Refining a nanobody against a Chryseobacterium flavin-dependent oxidoreductase

An aspartate sits on a helix in the middle of this binding site, with a hydrophobic patch to one side and polar loops to the other. The target is an LLM class flavin-dependent oxidoreductase from Chryseobacterium, and the binder is a nanobody. All structures here are computed, and so is every verdict on whether an edit strengthens, weakens or preserves binding.

Target: MSAAQLGMPLVVAIIGGMPVQFRNLIEFYKQEYQKAGHDVSKMQIAIHSHTFVSDDQKVVDGYFHNYKSQMDRIGASRGWSPYTKAQYEGGRSKDGALFIGSPAEVADKIAYMKEIFGITRFIGHMDVGDPAHDVTMKSIELFGNEVKPVIKGL

Starting nanobody: EVQLVESGGGLVQAGGSLRLSCAASGFTISDYSSYWYRQAPGKEREWVAAILRRGTKAYADSVKGRFTISRDNSKNTVYLQMNSLKPEDTAVYYCNVRNHRNTDGRNQYWGQGTQVTVSS

Numbering is sequential along each chain and follows no antibody scheme. The aspartate is target D108, and the patch includes target P149, V150, G153 and L154. Edits are always in the nanobody, and each variant is built on and compared with the working design, the best one so far.

1. A58I in CDR2 with N102Y in CDR3 is expected to give a much weaker binder. Binder A58 rests against target V150, G153 and L154, while N102 hydrogen-bonds to the backbone of target D55. The variant has no reliable docked structure. Isoleucine may crowd the space that alanine fills, though tyrosine could also contribute.

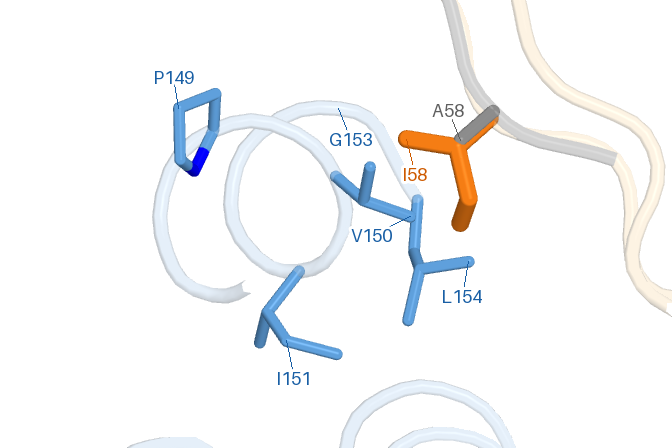
A58I overlaid on the earlier pose near target V150, G153 and L154, with the old side chain gray, the new one orange and target residues blue. Dashes in these pictures mark polar contacts in a single prediction; the text goes by what most predictions agree on, which may be fewer bonds.

2. Pairing K57P with A58L, both in CDR2, is predicted to be very harmful. K57 only grazes target L154, but proline restricts the backbone right beside position 58, where leucine adds bulk. Either could explain why no convincing complex emerges.

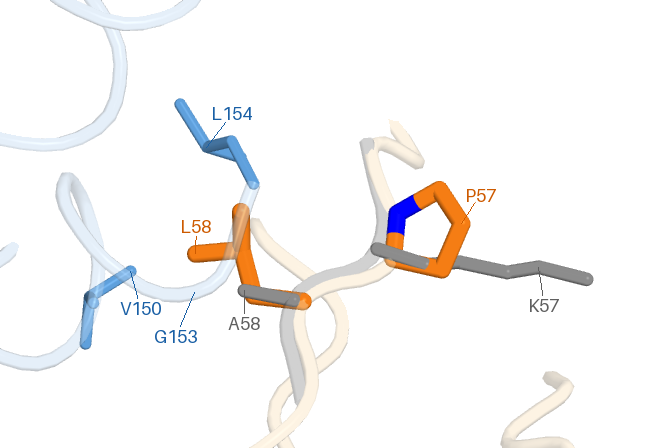
K57P and A58L overlaid on the earlier pose, with target V150, G153 and L154.

3. S33V in CDR1 together with A58V comes out far behind in the prediction. S33 has only marginal contact with target A104, and the new contacts cannot be read with confidence. Even valine may be too large for position 58, since it branches close to the backbone.

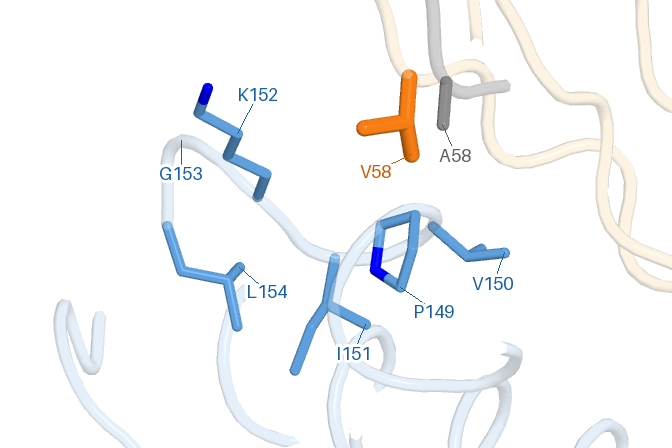
A58V beside target V150, G153 and L154.

4. Y35H in CDR1, R54D in CDR2 and N107T in CDR3 are predicted to diminish binding sharply, leaving the placement uncertain. R54 forms a salt bridge with target D108 and lies against Y112, so aspartate would turn attraction into repulsion. The hydrogen bond from N107 to target D55 and the light contacts of Y35 are also at stake.

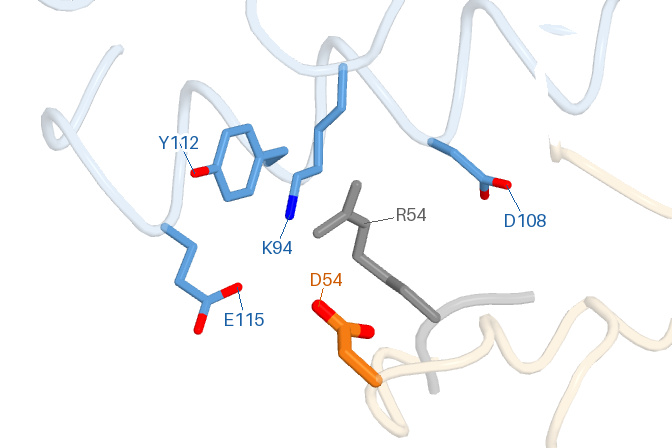
R54D with target K94, D108 and Y112.

5. With L52T, R54N and T56N, all in CDR2, the nanobody is expected to be a far weaker binder. No dependable pose is found. Threonine offers less hydrophobic surface than L52 presents to target V150, and neutral asparagine cannot replace the R54 salt bridge. T56 has little contact to lose.

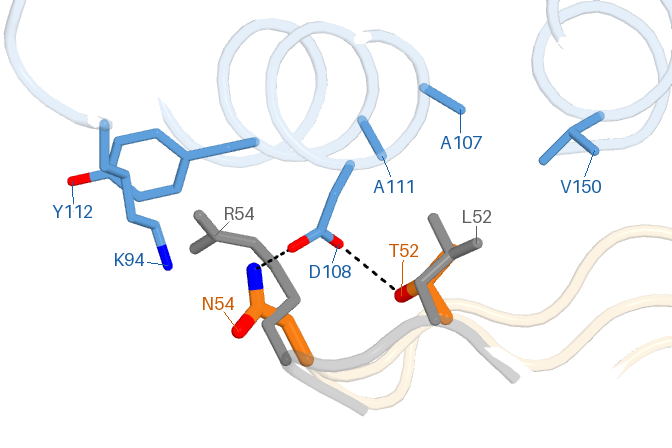
L52T and R54N with target D108, Y112 and V150.

6. Y35E plus Y59Q in CDR2 falls well behind in the prediction. Q59 keeps the backbone hydrogen bond to target G153, and E35 still brushes V150 but no longer A104. Binder A50 and R54 even gain contacts. These changes do not explain so large a drop, although a charge beside a hydrophobic patch may be costly.

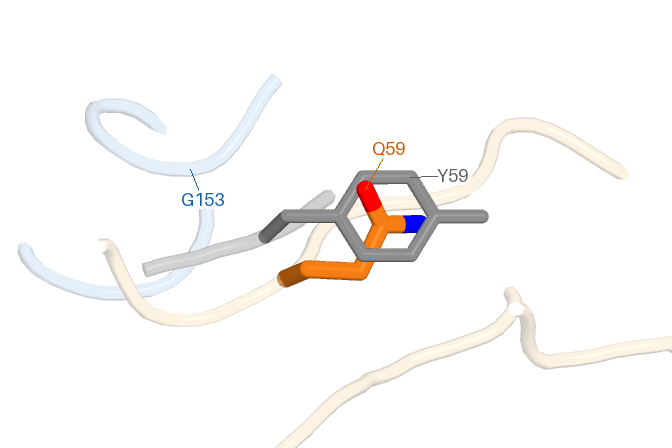
Y59Q next to target G153.

7. The combination of R54L, K57Y and N107K is predicted to be strongly harmful, and its docking is unresolved. Leucine is nonpolar like the stem of arginine but has no charge for target D108. Lysine at 107 could in principle pair with target D55, yet the set shows no benefit.

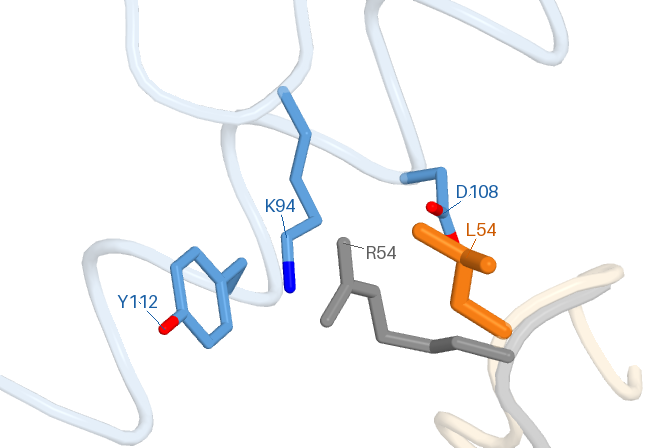
R54L overlaid on the earlier pose, with target K94, D108 and Y112.

8. R54S with A58R is predicted to diminish binding greatly. Serine gives up the salt bridge to target D108, while arginine brings a long, charged side chain to the spot where alanine meets V150 and L154. Without a trustworthy structure, both remain suspects.

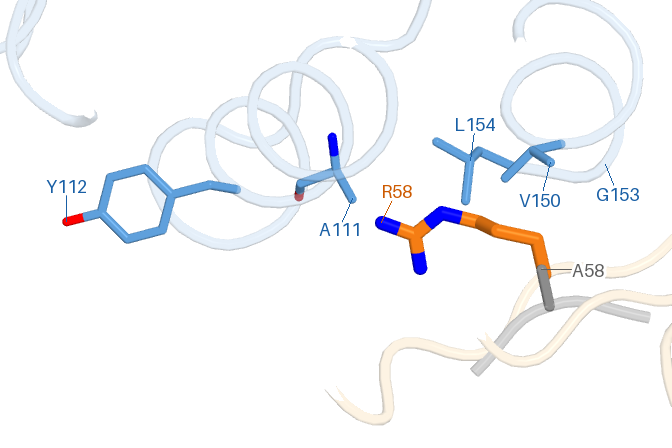
A58R among target A111, Y112, V150 and L154.

9. L52P and R53I in CDR2, joined by T103M in CDR3, come out far behind in the prediction. R53 only skims target D108, and T103 has no lasting contact. The variant settles into no clear pose, perhaps because proline removes the leucine that covers target V150 and distorts CDR2.

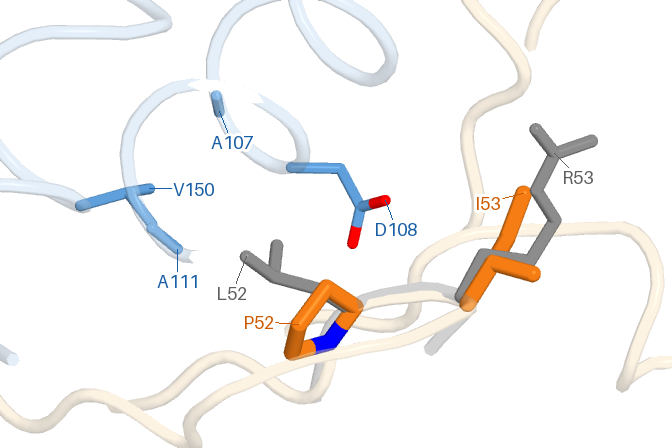
L52P and R53I overlaid on the earlier pose, with target D108, A111 and V150.

10. S33N with R54K is expected to make a much weaker binder. Lysine keeps the positive charge but loses the salt bridge to target D108 and the contact with Y112, and sits near the like charge of target K94. Binder N33 and R53 both engage D108 instead, while K64 loses its hydrogen bond to target G153. Charge alone does not seem sufficient at position 54.

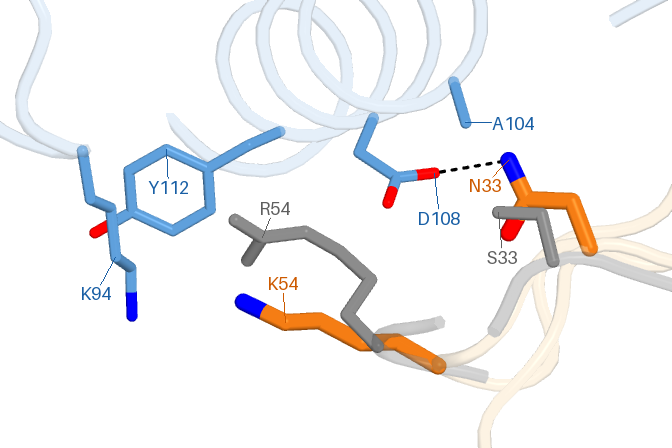
S33N and R54K with target K94, A104, D108 and Y112.

11. Together, R54Y and N102M are predicted to be very harmful. Y54 leans on target K94 in place of D108 and Y112. M102 keeps neither of the asparagine's contacts with target D55 and Q57, and binder K64 again lets go of G153. Losing several polar links is a plausible cause.

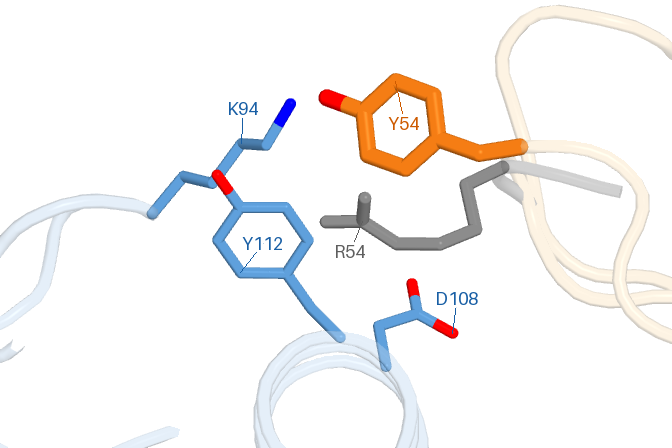
R54Y with target K94, D108 and Y112.

12. For Y35R, L52F and A58F, the prediction is far weaker binding. All three positions touch target V150, Y35 only lightly. Two aromatic rings and a charge may overcrowd that patch, but the modelled complex is too uncertain to show how.

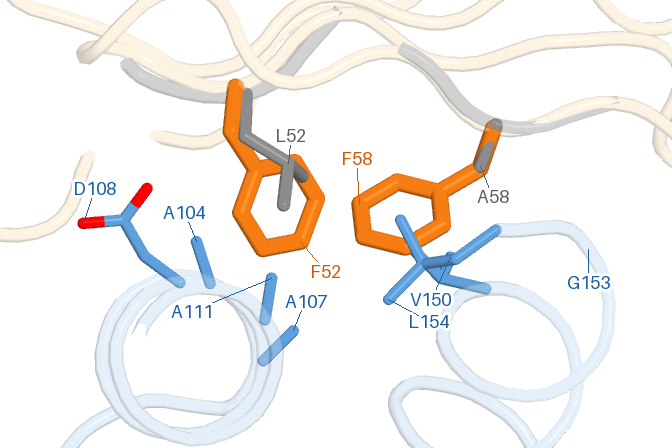
L52F and A58F overlaid on the earlier pose, with target D108, V150, G153 and L154.

13. T56I in CDR2 with N99P in CDR3 is predicted to boost binding. T56 only skirts target A111, E115 and L154, whereas I56 sits firmly against A111 and E115, probably burying more nonpolar surface. P99 still just brushes target S102 but may stiffen CDR3. Binder R53 and R54 gain hydrogen bonds involving backbone atoms, with target D108 and K94 respectively. Neither edit can be credited alone, and both enter the working design.

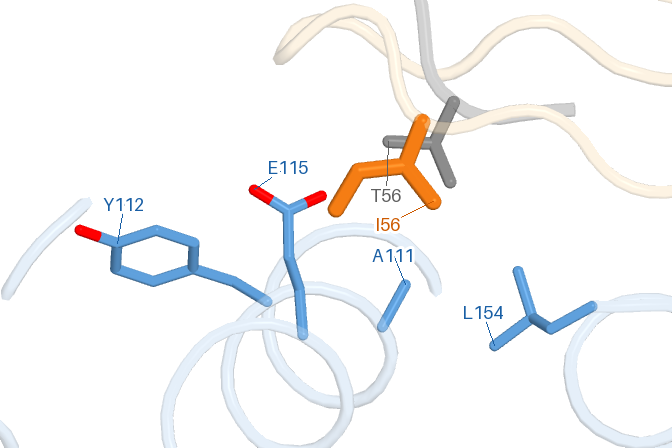
T56I with target A111, Y112, E115 and L154.

14. Y59E with R98L in CDR3 lands far behind the new working design in the prediction. L98 lies against target A104 and E105 but cannot keep the arginine's salt bridge to E146. E59 loses the backbone hydrogen bond to target G153. The nanobody shifts, and binder L52, R53 and R54 lose contacts too, suggesting that one or both lost links help hold it in place.

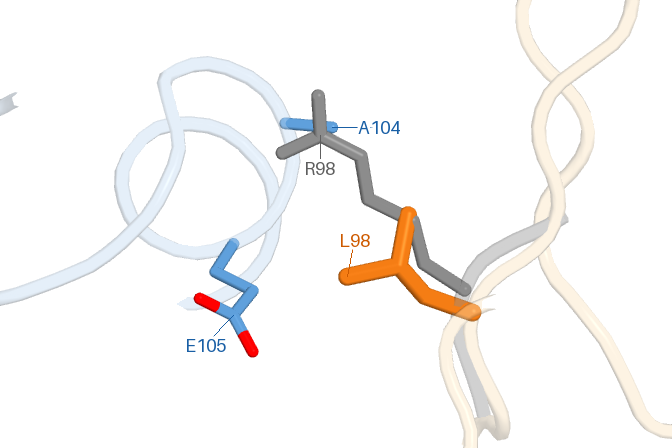
R98L with target A104 and E105, the old binder overlaid on the new pose.

15. L52S and K57P, with R101Y in CDR3, are expected to yield a much weaker binder, and no credible pose results. L52 now rests on both target D108 and V150, a span that serine is probably too small to cover. K57 and R101 make only glancing contacts, though proline may again disturb CDR2.

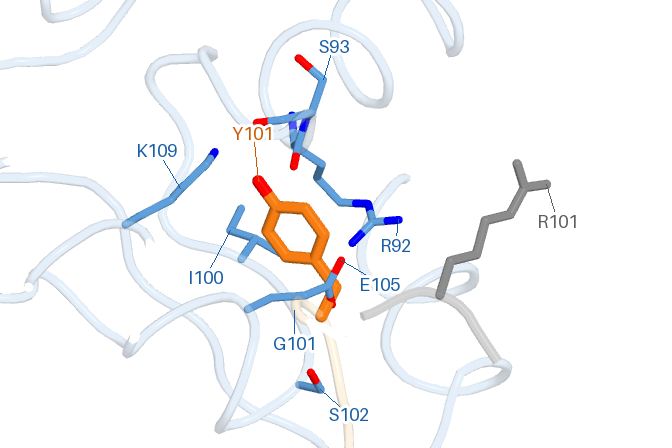
R101Y overlaid on the earlier pose, with target R92, S93, S102 and E105.

16. I29V in CDR1, A58S, and R106K in CDR3 are predicted to be harmless, with binding about unchanged. Positions 29 and 106 make no steady target contact before or after. S58 stays against target V150 and L154 and hydrogen-bonds to the backbone of V150, G153 and L154. Serine seems small enough to fit, though the cost of burying its hydroxyl may offset those bonds. The edits are not kept.

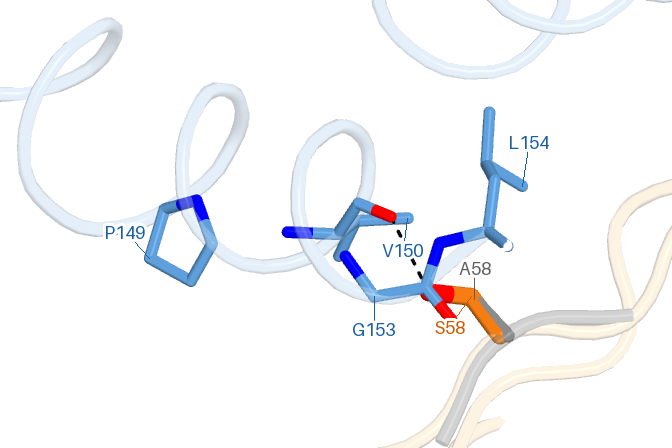
A58S with target P149, V150, G153 and L154.

17. Y32F in CDR1, K57I and R98K come out ahead in the prediction. K98 preserves the contact with target A104 and the salt bridge to E146. F32 stays off the target and I57 only grazes L154. Binder P99 now meets target Q57 and S102, with a backbone hydrogen bond to S102, while R53, R54 and K64 each lose a contact. The gain may come from a subtle reseating of CDR3, but no single edit is isolated. All three are kept.

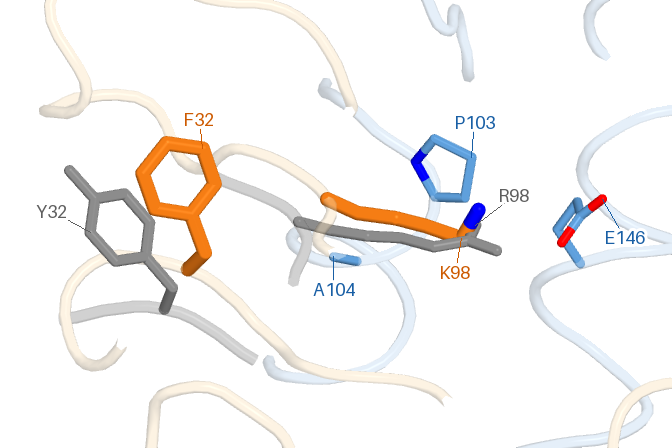
Y32F and R98K with target P103, A104 and E146.

Variant 17 is the best design overall. It carries Y32F, T56I, K57I, R98K and N99P, has a confidently modelled interface, and is expected to be a much stronger binder than the starting nanobody.

Final nanobody: EVQLVESGGGLVQAGGSLRLSCAASGFTISDFSSYWYRQAPGKEREWVAAILRRGIIAYADSVKGRFTISRDNSKNTVYLQMNSLKPEDTAVYYCNVKPHRNTDGRNQYWGQGTQVTVSS

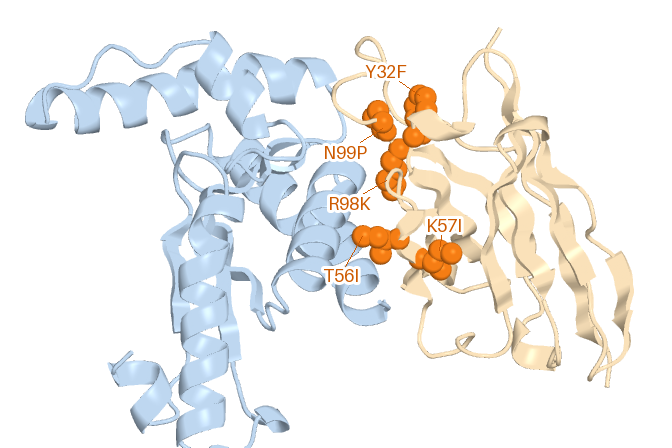
The final complex, with the target pale blue, the nanobody pale orange and the side chains that differ from the start as orange spheres.

For this target, the predictions favor two charged anchors around a close hydrophobic fit. Binder R54 pairs with target D108 and lies against Y112, and every variant replacing it fares far worse, even with lysine. Position 98 appears to need a positive charge for target E146, and either arginine or lysine supplies it. Binder W47 and L52 cover target V150, I56 rests on A111 and Y112, and position 58 suits a small residue, alanine or serine.

Around this core, binder Y59 and K64 hold the backbone of target G153, and Y37 hydrogen-bonds to E146. In CDR3, P99 meets target S102, H100 lies on A104, E105 and D108, and R101 pairs with E89.

The predictions argue against bulk at 58, proline at 52 or 57, and replacing Y35, L52, R54 or Y59. Because every variant combines edits, these preferences are inferences, best supported at positions 54 and 58.